Side-chain swaps in an antibody Fv against C7PEQ0

The starting design is an antibody Fv modelled against a patch of helices and loops on its target, the protein with UniProt accession C7PEQ0.

Target: MHNKIYNSFIDRKAKGIKSFAVLIDPDKVNPADIADLAAKCTAAKVDYIFLGGSLVITNHLDECVQQFKTLCDIPVVLFPGSPSQVSRYADALLYLSVISGRNPELLIGQHVLSAPAVKKSGLEVISTGYVLIDGGAPTTVSYISNTTPIPSDKDDIAMCTAMAGEMLGMKVVFMDAGSGARKPITESMISRVASQVSAPIIVGGGIRDAEKAYLNCKAGADIIVVGNAIEKETSLIKEMADAVHAAAPVLK

Starting design: VH: EVQLVQSGAEVKKPGASVKVSCKASGYTFTSYYIHWVRQAPGQGLEWIGHIHPSGGATTYRRKFQGRVTMTADTSTSTVYMELSSLRSEDTAVYYCARDWDAEGYFDYWGQGTLVTVSS VL: DVQVTQSPSSLSASVGDRVTITCRSSQSLLMSYGKTYLSWYLHKPGKAPQLLIYEVSNRFSGVPDRFSGSGSGTDFTLTISSLQPEDFATYYCQQGDNLPLTFGQGTKVEIK

Structure prediction before any mutation:
């Protein structure tokens, strides 16, 4: 089925419905804990499971996808740190271009190398403009990408970057402070970007509590992604999901 | 020649466990998934789950999660499926089957193992 | 879960008859850029299932030419052009596109 996941992003945005995604790193999750994690996500009505990370050293991605697909009905969306990280059993792939950077390998170079494998997988491919924002400390993604993050107070740079990405054909904008960020993306920056793009906006990195998740939704984020905080405390899944689902869209 | 040879029939009481073996030969054991499929009397075929022998990675159908364990012994080219907390509705013929190149269809099957659960 | 439903549940036929069995998927099995993982099996009592057709229309090694598969999307067909005595069995379709892997309920082909 073509574009099923992308259409869900668009349909929910059009209805003002905010989505909560749990990011799971296949290198960090204990396979024995996946059943409990899937049950908690289902009970909390998590909208998406994102699998991947900026650096995946082990090759457990396909195993994790298969386990989640048999344990729950939540869509599984690949968030790859490497072009070779595909699983045909996933529901979709966020095909990330690091548009905030000037590294040609992460803009298009790695995509040229991965395109045959991605096509062969049969996955839904979602063209995603990845915008890295300074999170107060160096992150794995900032080092591996060899990319200077957009400064946290440069709202206009983030806005213009997202606008350009959308004009160039990106279907989704992913604003990320990076895994392990000390501070999340400001509500001011989210609001500035949301005022200028119609594409769904994913926001992640450094979100540690339900209040920030809620405020990010109020600022204009469509999808909130949380990984690190949930790795440490899975009981937060319900609290964060409830906060995201209670948020109303930002009025223009 | 690819062969999958399963262990013999079992009779069990409700609440017990059963462990069925599947010995593979004629191919590179660690390169292919082994799946387990069962057929209850008068019923169709039901997929239980699978294992990749190379790393022991397993995936189980939701209804069997928590009751089924699959393992592989690469030194003997043998896969095991253990089903615990048996119920009368678990009475079935259990098959192991090889998944050709992760394509999700089964080119070679074991002969089947009848597991009977009765009080 | 993706369900696959066969029709008919049973049929009676004579040697030499043309037999057609249909399989309908609850969602499209046509993947973007990829293969359709739909297969057909023959199953006789007391024996293991045998693969007949893989990827909709490809006969497995050793399968006679009288077996053919066709279809796309949600609708698939197994055809036996001239039924032989050894073809009286139960036939299953199976989808491999999505986990869990699922089988049709079966179609029993009986001698008339």
């Amino acid at each position: 089925m073509h574009n099923k996941i992308y259409n869900s992003f668009i349909d929910r945005k059009a209805k003002g419905i905010k989505s909560f995604a749990v990011l799971i790193d296949p290198d960090k999750v204990n396979p024995a804990d996946i059943a409990d994690l899937a049950a908690k996500c289902t009970a909390a009505k998590v909208d998406y499971i994102f699998l991947g990370g900026s650096l995946v050293i082990t090759n457990h991605l396909d195993e994790c996808v298969q386990q989640f697909k048999t344990l729950c009905d939540i869509p599984v969306v690949l968030f790859p740190g490497s072009p070779s990280q595909v699983s045909r059993y996933a529901d979709a792939l966020l095909y990330l271009s690091v548009i905030s950077g000037r590294n040609p390998e992460l803009l298009i170079g790695q995509h040229v190398l991965s395109a045959p494998a991605v096509k062969k997988s049969g996955l839904e491919v979602i063209s995603t403009g990845y915008v890295l924002i300074d999170g107060g400390a160096p992150t794995t993604v900032s080092y591996i990408s060899n990319t200077t993050p957009i400064p946290s107070d440069k709202d206009d740079i983030a806005m213009c970057t997202a606008m350009a990405g959308e004009m160039l054909g990106m279907k989704v904008v992913f604003m990320d402070a990076g895994s392990g960020a000390r501070k999340p993306i400001t509500e001011s920056m989210i609001s500035r970007v949301a005022s200028q793009v119609s594409a769904p906006i994913i926001v992640g990195g450094g979100i540690r509590d339900a209040e920030k998740a809620y405020l990010n939704c109020k600022a204009g984020a469509d999808i909130i992604v949380v990984g690190n905080a949930i790795e440490k405390e899975t009981s937060l899944i319900k609290e964060m999901a409830d906060a995201v689902h209670a948020a109303a869209p930002v009025l223009k | 020649e690819v062969q999958l040879v399963q262990s013999g029939a079992e009779v069990k009481k409700p609440g017990a466990s059963v462990k069925v073996s599947c010995k593979a030969s004629g191919y590179t054991f660690t390169s292919y998934y082994i799946h387990w499929v069962r057929q209850a009397p008068g019923q169709g075929l039901e997929w239980i789950g699978h294992i990749h022998p190379s790393g022991g990675a397993t995936t189980y159908r939701r209804k069997f999660q928590g009751r089924v364990t699959m393992t592989a012994d690469t030194s003997t080219s043998t896969v095991y499926m253990e089903l615990s907390s048996l119920r009368s509705e678990d009475t079935a013929v259990y098959y192991c089957a090889r998944d050709w190149d992760a394509e999700g269809y089964f080119d070679y099957w074991g002969q089947g193992t009848l597991v009977t659960v009765s009080s | 879960d993706v369900q696959v439903t066969q029709s008919p549940s049973s049929l009676s036929a004579s040697v030499g008859d043309r037999v057609t069995i249909t399989c309908r998927s609850s969602q499209s099995l046509l993947m973007s850029y990829g293969k359709t993982y739909l297969s057909w099996y023959l199953h006789k009592p007391g024996k293991a299932p045998q693969l007949l057709i893989y990827e909709v229309s490809n006969r497995f090694s050793g399968v006679p030419d009288r077996f053919s598969g066709s279809g796309s999307g949600t609708d698939f067909t197994l055809t036996i052009s001239s039924l032989q005595p050894e073809d009286f069995a139960t036939y299953y379709c199976q989808q491999g596109d999505n986990l869990p892997l699922t089988f049709g309920q079966g179609t029993k082909v009986e001698i008339k």

Binder residues are marked VH or VL, and numbering runs sequentially along each chain. CDR-H2 and nearby framework residues lie along the target helix bearing Glu63, Gln66 and Thr70, and VH Arg62 forms a salt bridge with target Asp73. VL Leu99 meets the same helix, while other VL residues reach target Arg88, Lys119 and Gly122. All structures and effects described here come from computation, and none was measured. Each mutant is built on, and compared with, the best design so far, called the parent.

1. Does VL L99S weaken or strengthen the binder's grip? It is predicted to weaken it greatly. In the parent, this CDR-L3 leucine rests against target Gln66, Thr70 and Tyr89; with serine, no reliable binding arrangement emerges. A small polar side chain probably cannot fill the space between those residues.

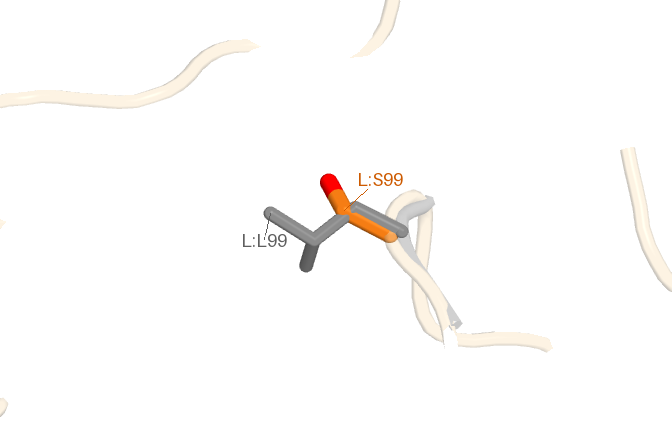
VL L99S with the parent overlaid on the new pose; close-ups show old side chains in gray, new ones in orange and any target residues in blue. Throughout, dashed lines are the polar contacts of just the one model drawn; the text goes by what most predictions agree on, which may be fewer bonds.

2. Is VH A102V+E103G with VL Y37D likely to gain or lose affinity? It is expected to lose affinity, so the parent stays. Both CDR-H3 positions, previously just grazing target Arg88, now hydrogen-bond to it through their backbones, and VH Val102 touches target Lys120. In CDR-L1, VL Asp37 replaces tyrosine packing on Arg88 with a salt bridge, while VL Gly96 loses its backbone bond to that arginine. The lost contacts may outweigh the new ones, but no single swap can be blamed.

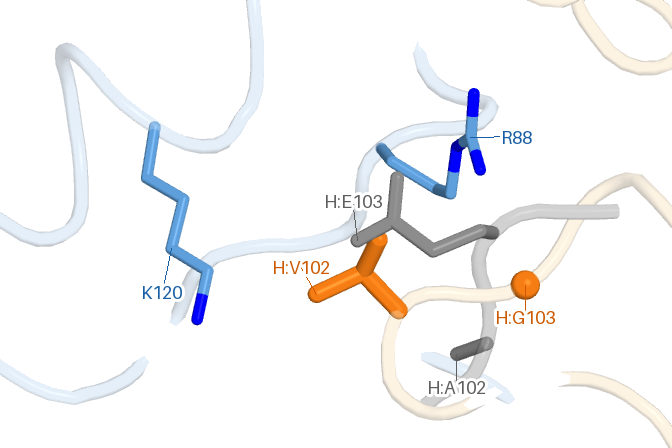
VH A102V+E103G with target Arg88 and Lys120, the parent overlaid on the new pose.

3. Would VL L99Q help or hurt the interaction? It would hurt badly, according to the prediction, and the binder can no longer be placed with confidence. Glutamine is nearer leucine's size than serine is, which suggests that the site between target Gln66, Thr70 and Tyr89 needs leucine's nonpolar surface or branched shape as well as its bulk.

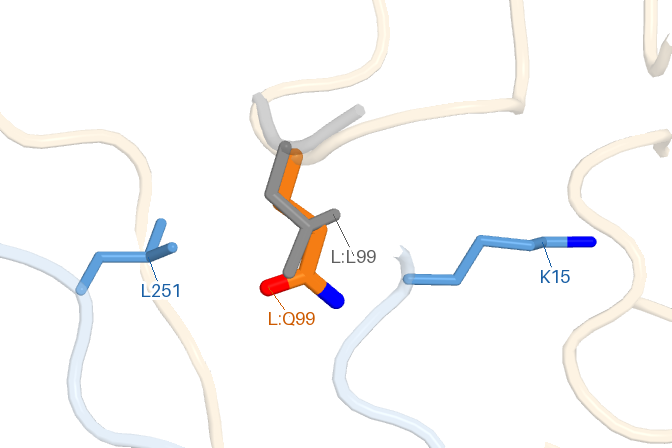
VL L99Q with target Lys15 and Leu251, the parent overlaid on the new pose.

4. Does VH A57S+E103S with VL G96Y weaken binding? No, it strengthens predicted binding, and this mutant becomes the parent. In CDR-H2, VH Ser57 keeps alanine's packing against target Glu63 and adds a hydrogen bond, a natural role for a hydroxyl beside a carboxylate. VH Ser103 gains a backbone bond to target Arg88, and VL Tyr96 retains the one glycine makes. VH Tyr33 loses its bond to target Gln66. The added bonds plausibly explain the gain, though the three swaps cannot be judged separately.

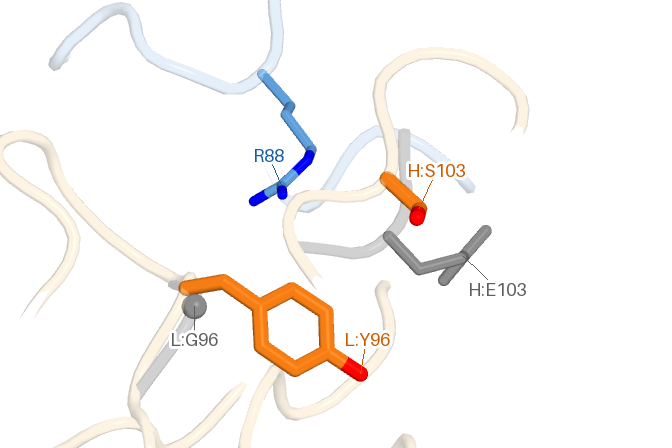
VL G96Y and VH E103S with target Arg88.

5. What does VH H50K do to the interaction? It loosens the modelled interaction severely. The parent's CDR-H2 histidine hydrogen-bonds to target Gln66, whereas the mutant has no dependable pose. Lysine can donate hydrogen bonds too, but its length and charge may fit poorly where a compact ring sits.

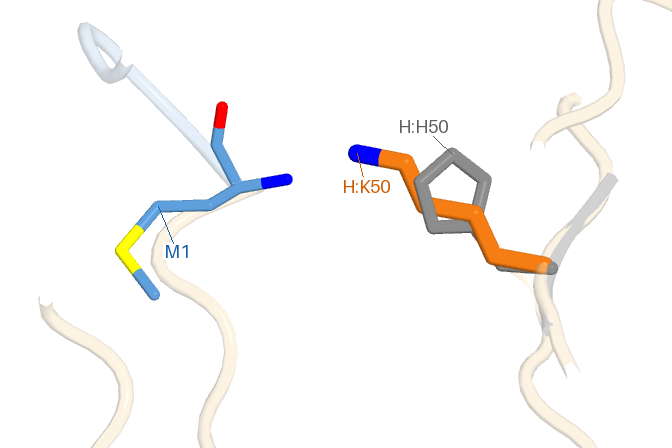
VH H50K with target Met1, the parent overlaid on the new pose.

6. Relative to the parent, is VH T58L a tighter or a looser binder? It is computed to be far looser, with no trustworthy placement. VH Thr58 in CDR-H2 bonds to target Gln67 through its backbone, which leucine could also do, so the contacts do not explain the loss. Threonine may help hold the local shape.

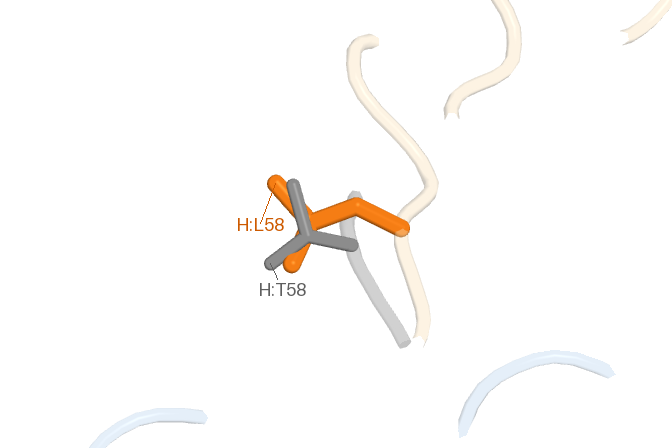
A close view of VH T58L.

7. Does VH Y33F+S103E with VL Y96G strengthen or weaken the grip? It weakens the predicted grip sharply, leaving the pose uncertain. Two swaps restore starting residues at positions whose backbones bond to target Arg88 in the parent. The third strips the hydroxyl from VH Tyr33 in CDR-H1, which lightly brushes target Asp62, Glu63 and Gln66. That hydroxyl may matter beside such polar residues, but its effect is mixed with the reversions.

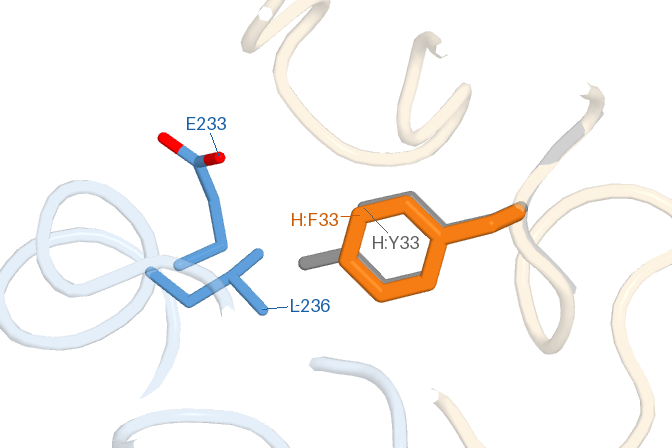
VH Y33F with target Glu233 and Leu236, the parent overlaid on the new pose.

8. Should VH H52D gain or lose affinity? It is predicted to lose a great deal. VH His52 in CDR-H2 makes only glancing contact with target Glu63, yet aspartate leaves no convincing complex. Repulsion between neighbouring carboxylates is a likely cause.

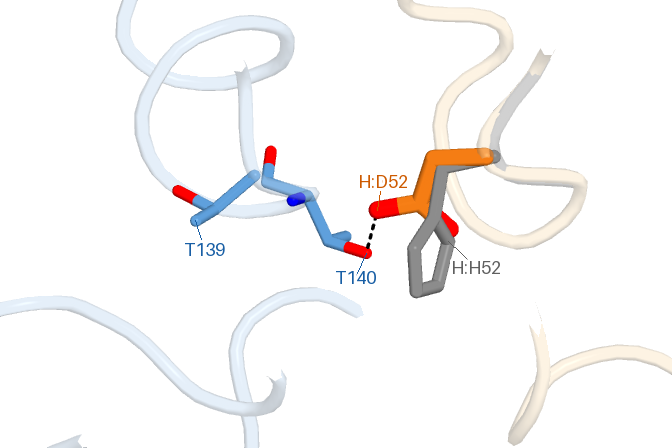
VH H52D with target Thr139 and Thr140, the parent overlaid on the new pose.

9. Would VH H52E help or hurt? It hurts the computed interaction greatly, again without a reliable pose. A longer side chain brings no rescue, which points to negative charge near target Glu63 as the shared problem.

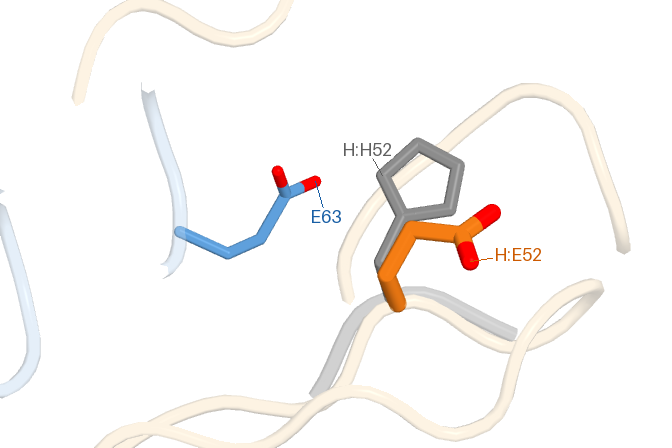
VH H52E with target Glu63.

10. Does VH H52N weaken binding? No, predicted binding is slightly stronger, and the swap is carried forward. Where histidine only skims target Glu63, asparagine hydrogen-bonds to it, and VH Tyr33 gains a bond to the same residue. Asparagine resembles aspartate in shape but is a neutral donor, which supports the charge explanation.

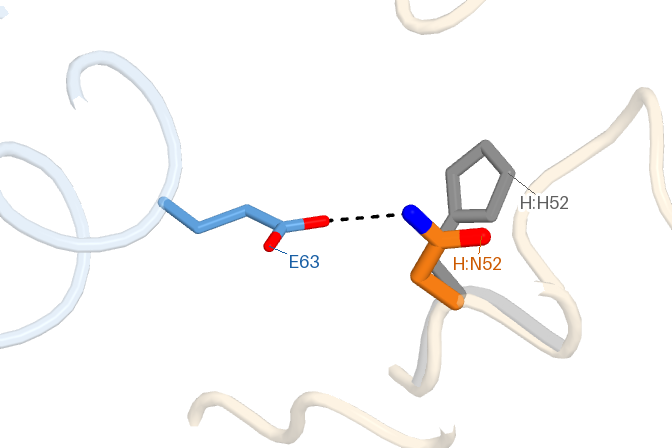
VH H52N with target Glu63.

11. What does VH N52H+A102S do to the interaction? It loosens it in the prediction, and neither swap is kept. Restoring histidine removes the bonds from VH positions 52 and 33 to target Glu63, while VH position 102 makes no stable contact as alanine or serine. New CDR-L1 contacts around target Lys119 apparently fail to compensate. The Glu63 losses are a plausible cause, although serine's share is not isolated.

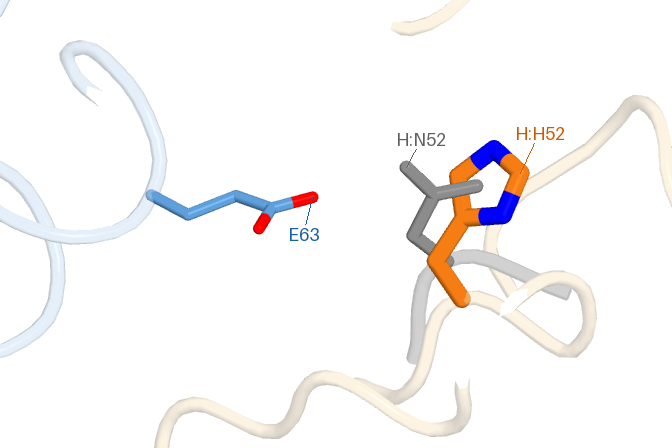
VH N52H with target Glu63.

12. Is VH T59Q with VL L99Y tighter or looser than the parent? It is modelled as much looser, with no credible pose. In the parent, VH Thr59 in CDR-H2 lies against target Gln66, Gln67 and Thr70, and VL Leu99 against Gln66, Lys69, Thr70 and Tyr89. Larger side chains may crowd this closely fitted helix, and either swap could be responsible.

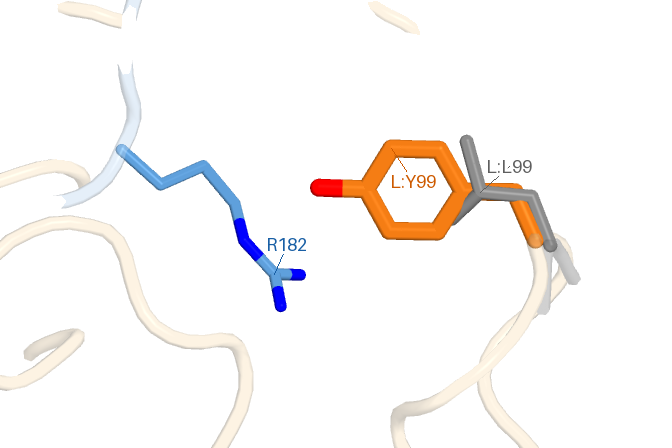
VL L99Y with target Arg182, the parent overlaid on the new pose.

13. Does VH A102S with VL M31H weaken or strengthen the grip? It is predicted to strengthen it, and this mutant becomes the parent. Neither old residue holds a lasting contact. Now VH Ser102 hydrogen-bonds to target Gln66, and VL His31 in CDR-L1 sits against target Gly122 and bonds to its backbone. The same serine makes no steady contact in mutant 11, so its role seems to depend on the other residues, and the gain belongs to the pair.

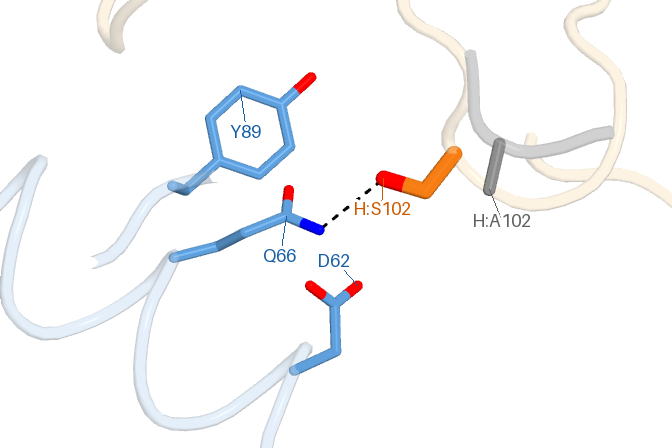
VH A102S with target Asp62, Gln66 and Tyr89.

14. Is VH N52R with VL Q27Y likely to gain or lose affinity? Probably neither: predicted affinity holds, and the parent stays. VH Arg52 trades asparagine's hydrogen bond for a salt bridge with target Glu63, and VL Tyr27 in CDR-L1 leans on target Met1, which glutamine hardly reaches. Bonds also form to target Leu71 and Lys119, but VH Tyr33 lets go of target Glu63 and VH Ser57 loses its bond to target Gln67. Gains and losses appear to cancel.

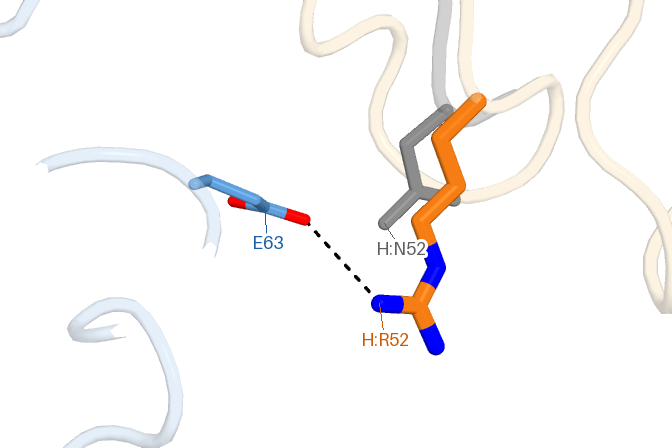
VH N52R with target Glu63.

The best design is mutant 13, carrying VH H52N+A57S+A102S+E103S and VL M31H+G96Y. Its predicted binding is far better than the starting design's, and its interface is modelled with moderate confidence.

Final design: VH: EVQLVQSGAEVKKPGASVKVSCKASGYTFTSYYIHWVRQAPGQGLEWIGHINPSGGSTTYRRKFQGRVTMTADTSTSTVYMELSSLRSEDTAVYYCARDWDSSGYFDYWGQGTLVTVSS VL: DVQVTQSPSSLSASVGDRVTITCRSSQSLLHSYGKTYLSWYLHKPGKAPQLLIYEVSNRFSGVPDRFSGSGSGTDFTLTISSLQPEDFATYYCQQYDNLPLTFGQGTKVEIK

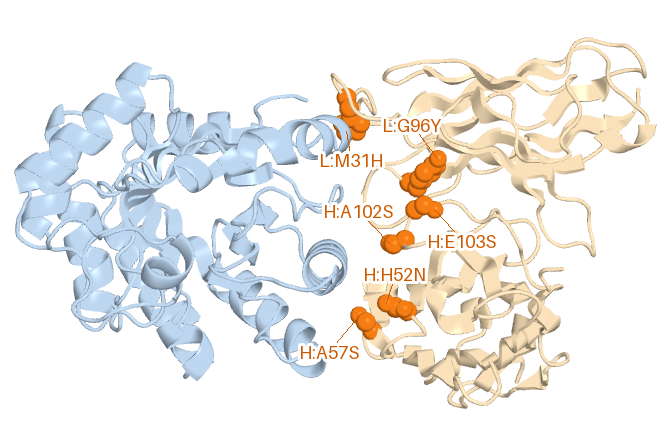
The final complex, with the target pale blue, the binder pale orange and side chains that differ from the start as orange spheres.

The predictions favor a binder fitted closely to the target helix from Glu63 to Thr70. Leucine at VL 99 and threonine at VH 59 supply packing, with threonine retained at VH 58. Target Glu63 suits hydrogen-bond donors, here VH Tyr33, Asn52 and Ser57, while target Gln66 pairs with VH His50 and Ser102. Around this core, VH Arg62 meets target Asp73, the backbones of VH Ser103 and VL Tyr96 hold target Arg88, and VL His31 reaches target Gly122. The predictions disfavor acids at VH 52, lysine at VH 50, leucine at VH 58, polar replacements at VL 99, and enlarging VH 59 and VL 99 together. They also suggest that a new salt bridge need not help when existing contacts are lost along with it.